Researcher: The target is a PqqD family protein: MVSDPATIYPIRSEHVTWKALDGESVLLHLETGVYFSLNETGTAAWELFDGATPLAAVGEAICARFNVSAEQVRQDLFELTQTLQEEGLVEIHEDPATPPGTDRS

The starting nanobody, numbered sequentially along its chain, is: QVQLVESGGGLVQPGGSLRLSCVASGFTFKYITRVDMGWFRQAPGKEREGLSLIEDETGAITSYSDSVKGRFTISRDNAKNTVYLQMNSLKPEDTAVYYCVAIVSTKNISGIYWGQGTQVTVSS

Predicted starting complex, target first:
Amino acid sequence: MVSDPATIYPIRSEHVTWKALDGESVLLHLETGVYFSLNETGTAAWELFDGATPLAAVGEAICARFNVSAEQVRQDLFELTQTLQEEGLVEIHEDPATPPGTDRS
Amino acid sequence: QVQLVESGGGLVQPGGSLRLSCVASGFTFKYITRVDMGWFRQAPGKEREGLSLIEDETGAITSYSDSVKGRFTISRDNAKNTVYLQMNSLKPEDTAVYYCVAIVSTKNISGIYWGQGTQVTVSS
């Protein structure tokens, strides 16, 4: 089931330190010790994952910057955010009325 | 979480052989486009030295470090998610902790994973 990109808000984990250089970036997950690298497109998206920018708006920014189709960007961002979430590098917040990670015990 | 577990290290006499194995597990990523695997080593008091990588799908092998070229052979069994290092004609200079490495890539992000290492000691 695919979430609506206008309603999801990726936020970079506080457990990740990172540095951008020449449009690419290196990430280190401080709890696992695993290093990751992001290419230019991934870095541009990562820099916008502030918890206040919906994924749809991130996609628009990527399209404007890299002259790629909206459909390709949407698919690439969906794949990227899933991978980042699975590695603990971002949290995905949905509609502000339903905070992610809220325990329903 | 990707985990790498090395085995096959130990004590061996100069001129001997060892075969190291590294099993990768915990591949939970969707969208993986490539998994390259390889070997590094670190001798006491020295920096970590890259030995060779073997690429996913093609099996292409990077150039070996000059210090091991002709003596060490990397190979891979994709069905078992395992990479091997056949070490022949071992010398005392080969004494080190040997680390398995995997580079797991998607279109826009790659992760680099290391094993805990296995000790190889070449001494009479």

Modeller: All structures and binding outcomes here are computer predictions rather than measurements.

Researcher: What is the net effect of mutating the binder's lysine 107 to asparagine and isoleucine 109 to phenylalanine?

Modeller: A large predicted loss in binding. In CDR3, Lys107 forms a salt bridge with target Asp76 and a backbone hydrogen bond to Asn39, while asparagine only grazes them. Phe109 keeps target Phe36, Leu38 and Thr83 but trades Leu80 for Leu84, Glu87 and Leu89. Either mutation could be responsible.

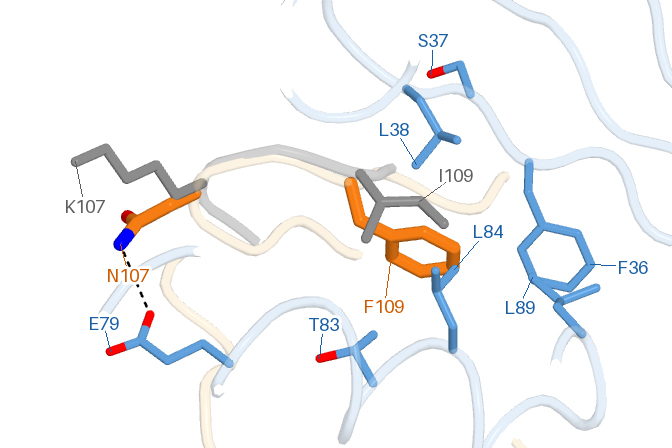
Lysine 107 to asparagine and isoleucine 109 to phenylalanine, old side chains gray and new orange, with target Phe36, Leu38 and Thr83 in blue. Throughout, dashed lines are the polar contacts of just the one model drawn; the description keeps to bonds found in a majority of the models.

Researcher: Does asparagine 108 to leucine, with isoleucine 109 to tyrosine, reduce binding?

Modeller: Yes, predicted binding drops sharply, and the candidate has no reliable placement. Binder Asn108 hydrogen-bonds to target Asn39 as well as pairing backbones with it. Leucine lacks a polar side chain, and tyrosine brings bulk to a hydrophobic patch, but their effects can't be separated.

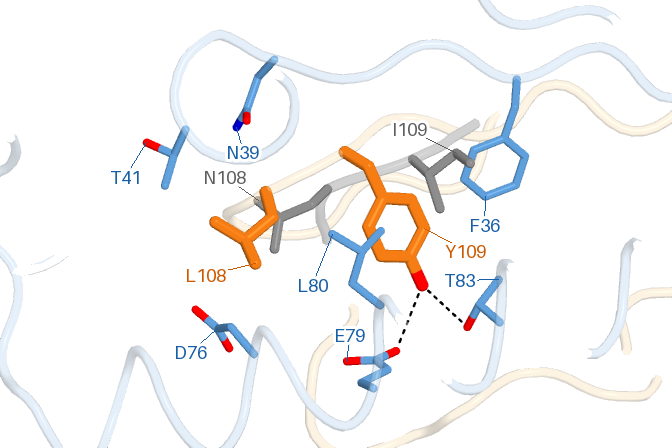
Asparagine 108 to leucine and isoleucine 109 to tyrosine, with target Phe36, Asn39 and Leu80.

Researcher: Should threonine 58 to serine be considered a gain-of-binding mutation?

Modeller: No, it is predicted to be about neutral. Neither residue at this CDR2 position keeps contact with the target, so the starting design remains our template, the best so far.

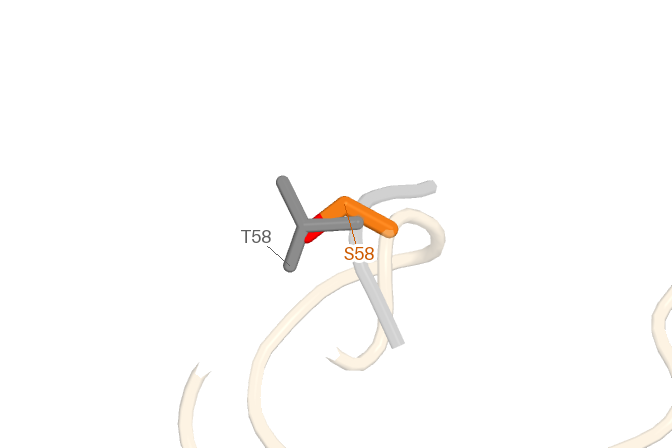
Threonine 58 to serine, with no target residue close enough to draw.

Researcher: Does serine 110 to glycine retain, exceed or fall short of the template's binding?

Modeller: It falls far short in the prediction, without a dependable pose. Binder Ser110 makes a backbone-to-backbone hydrogen bond with Ser37, on a target strand. Glycine could make that bond too, but its flexibility may make the pairing harder to hold.

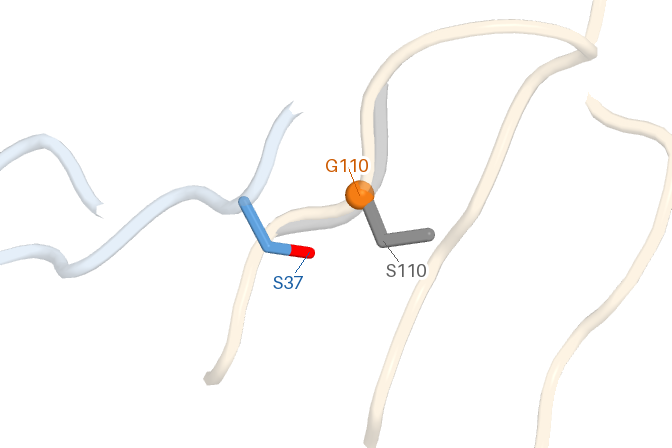
Serine 110 to glycine, beside target Ser37.

Researcher: Do serine 110 to histidine and glycine 111 to glutamate compromise binding?

Modeller: Yes, a severe loss is predicted, and the pose is uncertain. Next to the Ser110 backbone bond, binder Gly111 just brushes target Tyr35 and Phe36. Larger side chains may not fit along that strand, though neither mutation is isolated.

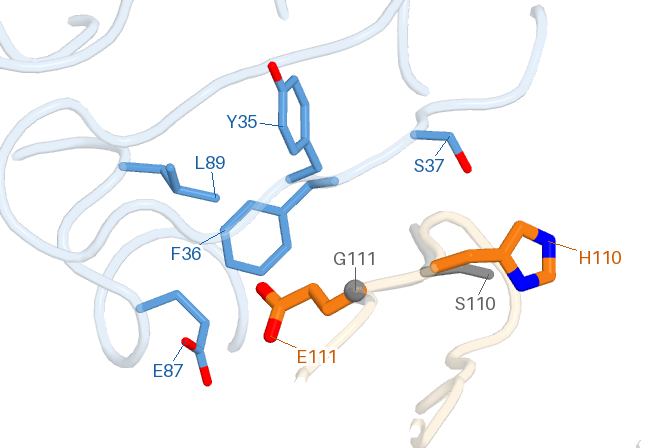
Serine 110 to histidine and glycine 111 to glutamate, laid onto the template's pose, with target Tyr35, Phe36 and Ser37.

Researcher: What is the net effect of isoleucine 109 to glutamate?

Modeller: A large loss in computed binding, with no trustworthy pose. Binder Ile109 nestles among Phe36 and Leu38 of the target's strand and Leu80 and Thr83 of its helix. Burying a charge in that mostly hydrophobic patch is probably costly.

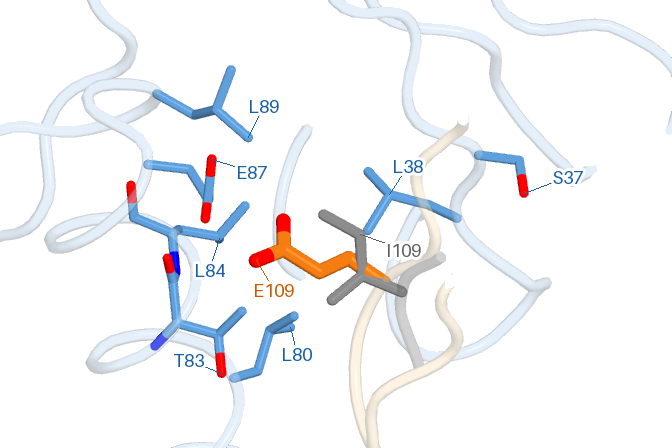
Isoleucine 109 to glutamate, laid onto the template's pose, with target Leu38, Leu80 and Thr83.

Researcher: Do isoleucine 112 to valine and tyrosine 113 to proline reduce binding?

Modeller: Yes, greatly, as modelled, and the candidate can't be placed reliably. Binder Ile112 pairs backbones with target Tyr35, while binder Tyr113 rests on target Val34 and hydrogen-bonds to Glu87. Proline removes the aromatic side chain and may distort the pairing, but valine could contribute too.

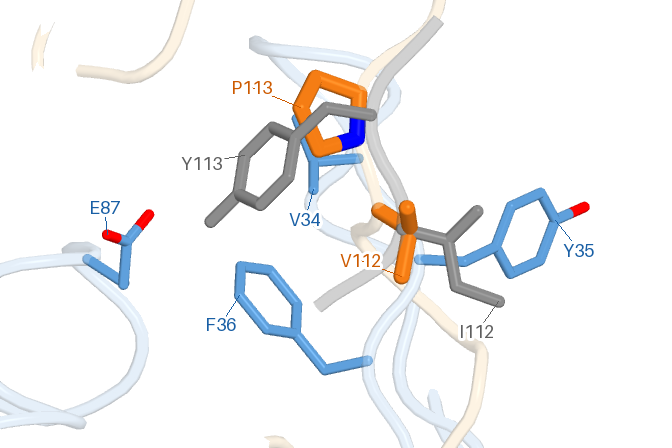
Isoleucine 112 to valine and tyrosine 113 to proline, laid onto the template's pose, with target Val34, Tyr35 and Glu87.

Researcher: Is tyrosine 31 to asparagine a gain-of-binding mutation?

Modeller: No, it is predicted to lose binding. Tyr31, in CDR1, lies against Glu79 on the target's helix. Asparagine keeps that contact and adds a hydrogen bond, which apparently doesn't make up for the ring's broad surface.

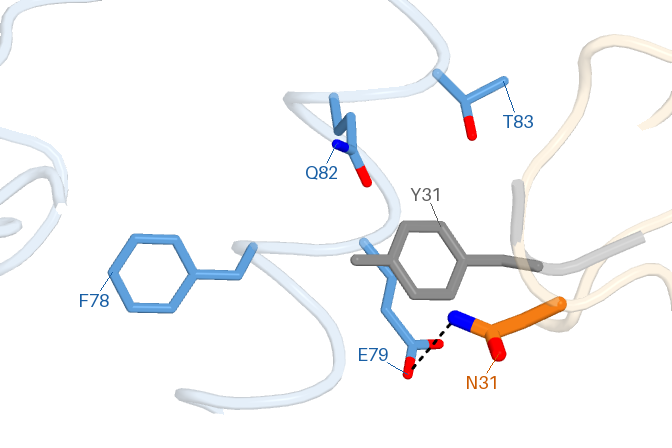
Tyrosine 31 to asparagine, with target Phe78, Glu79 and Gln82.

Researcher: Does tyrosine 31 to arginine match, exceed or fall short of the template?

Modeller: Its predicted binding falls far short. Arginine forms a salt bridge with target Glu79, but binder Ile109 loses contact with target Thr83. Both replacements suggest that the ring matters more here than an added polar bond.

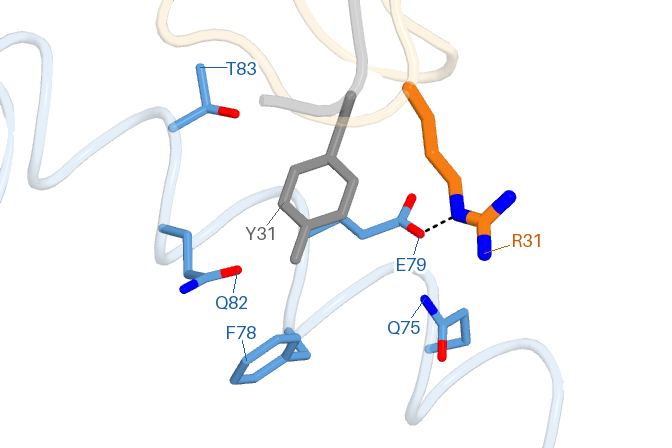
Tyrosine 31 to arginine, with target Glu79, Gln82 and Thr83.

Researcher: Does glycine 111 to leucine compromise binding?

Modeller: Yes, heavily in the prediction, leaving no clear pose. Glycine only skims target Tyr35 and Phe36, yet that needn't mean there is space to fill. Having no side chain may be what lets CDR3 lie close to the strand.

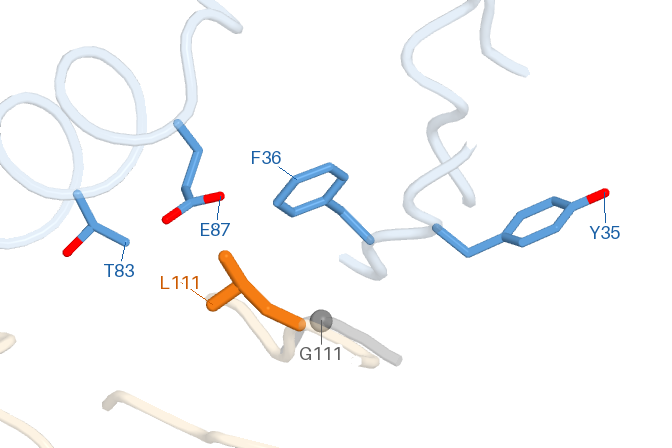
Glycine 111 to leucine, with target Tyr35, Phe36 and Glu87.

Researcher: What is the net effect of isoleucine 112 to leucine?

Modeller: A net gain in predicted binding, so this candidate becomes the template. Both residues make the same backbone hydrogen bond with target Tyr35, and the contacts don't explain the difference.

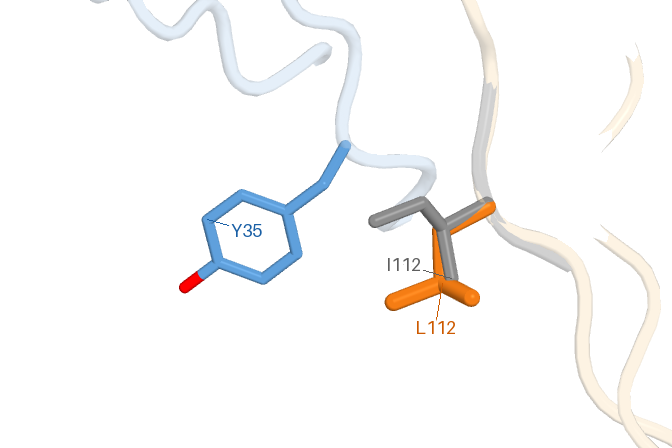
Isoleucine 112 to leucine, beside target Tyr35.

Researcher: Does threonine 106 to isoleucine reduce binding?

Modeller: Yes, it is expected to. Thr106, in CDR3, hardly reaches target Thr83, whereas isoleucine presses against both Thr83 and Glu79. A hydrophobic side chain may be a poor partner for those polar residues, despite the added contact.

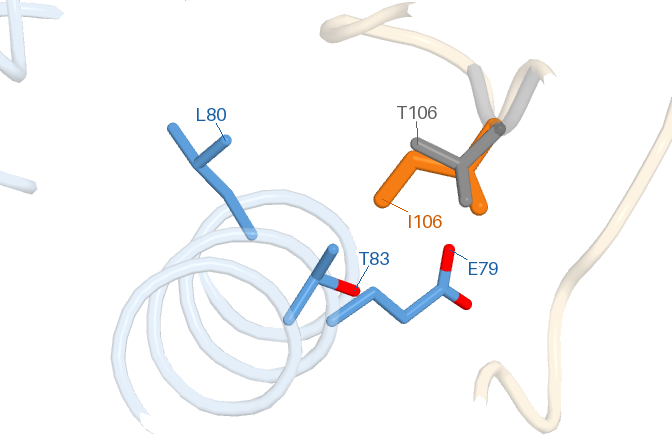
Threonine 106 to isoleucine, with target Glu79, Leu80 and Thr83.

Researcher: Should phenylalanine 29 to tryptophan count as a gain-of-binding mutation?

Modeller: Yes, it gains predicted binding and joins Leu112 in the template. Phe29, in CDR1, sits against target Thr83 and Glu87. Tryptophan keeps both, reaches Phe36 and hydrogen-bonds to Glu87, so its larger ring and NH donor probably both help. Binder Thr28 also gains a hydrogen bond to target Glu86.

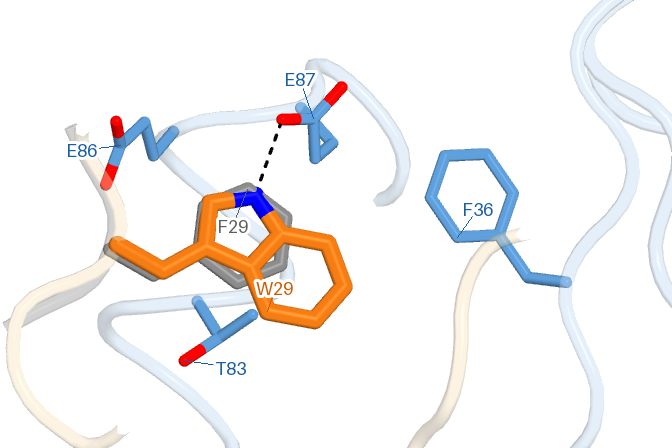
Phenylalanine 29 to tryptophan, with target Phe36, Thr83, Glu86 and Glu87.

Researcher: Does isoleucine 109 to histidine retain, exceed or fall short of that template's binding?

Modeller: It falls far short, as computed, with its placement unresolved. Isoleucine here touches target Phe36, Leu38, Leu80, Thr83 and Leu84. A flat, polar ring presumably suits that patch poorly.

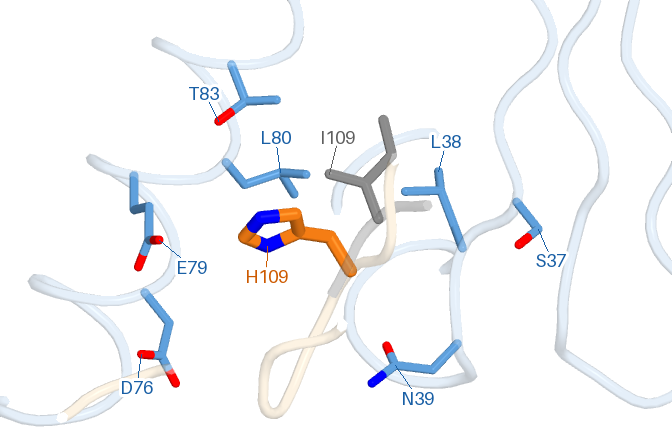
Isoleucine 109 to histidine, with target Leu38, Leu80 and Thr83.

Researcher: Do aspartate 56 to methionine and isoleucine 109 to leucine compromise binding?

Modeller: No, they are a predicted improvement, and both enter the template. Binder Leu109 loses target Leu80 but keeps the rest of the patch. Position 56, in CDR2, has no lasting target contact before or after. The contacts don't account for the gain, and neither mutation can take the credit alone.

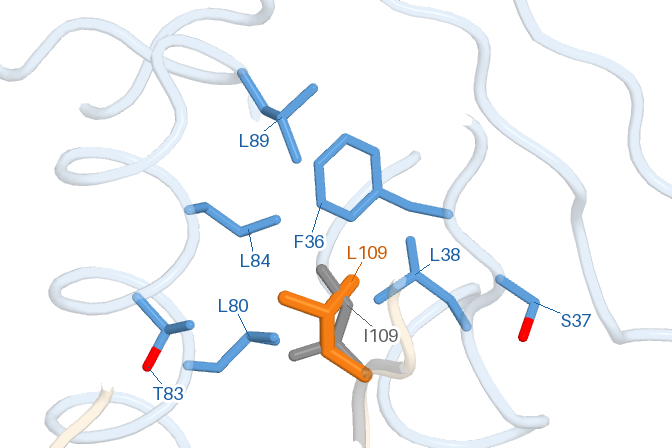
Isoleucine 109 to leucine, with target Phe36, Leu38, Thr83 and Leu84.

Researcher: What is the net effect of tryptophan 29 to arginine?

Modeller: A large predicted loss, so tryptophan stays. Arginine holds no stable contact, giving up target Phe36, Thr83 and Glu87. Binder Leu109 picks up target Leu89, and binder Tyr113 a hydrogen bond to target Glu87, but these apparently can't replace the ring.

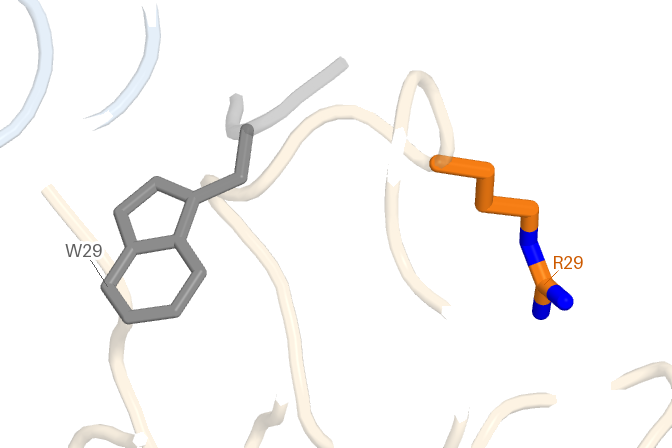
Tryptophan 29 to arginine, with the old binder laid onto the new pose and no target residue close enough to draw.

Researcher: Which design is best overall?

Modeller: The one carrying Trp29, Met56, Leu109 and Leu112. It is predicted to bind far better than the start, with a confidently modelled interface: QVQLVESGGGLVQPGGSLRLSCVASGFTWKYITRVDMGWFRQAPGKEREGLSLIEMETGAITSYSDSVKGRFTISRDNAKNTVYLQMNSLKPEDTAVYYCVAIVSTKNLSGLYWGQGTQVTVSS

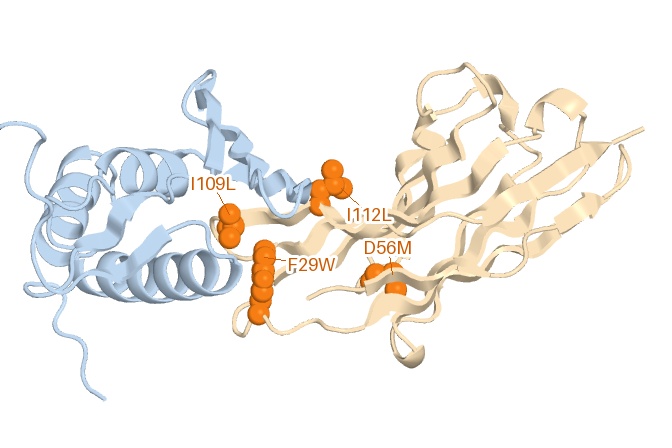
The whole final complex, target pale blue and binder pale orange, with side chains that differ from the start as orange spheres.

Researcher: What does this target want from a binder?

Modeller: The predictions favor a CDR3 that runs along the target's strand and adjoining loop, with binder Asn108, Ser110 and Leu112 pairing backbones with target Asn39, Ser37 and Tyr35. Binder position 109 wants an aliphatic side chain, leucine or isoleucine, for the hydrophobic patch between strand and helix. On either side, binder Lys107 pairs its charge with target Asp76, and binder Tyr113 covers target Val34.

In CDR1 they favor aromatic rings: tryptophan at 29 against target Phe36, Thr83 and Glu87, and tyrosine at 31 against target Glu79, with binder Thr28 bonding to target Glu86. They disfavor charge or a polar ring at binder position 109, glycine at 110, bulk at 111, isoleucine at 106, and arginine in place of either CDR1 ring, even with target glutamates nearby.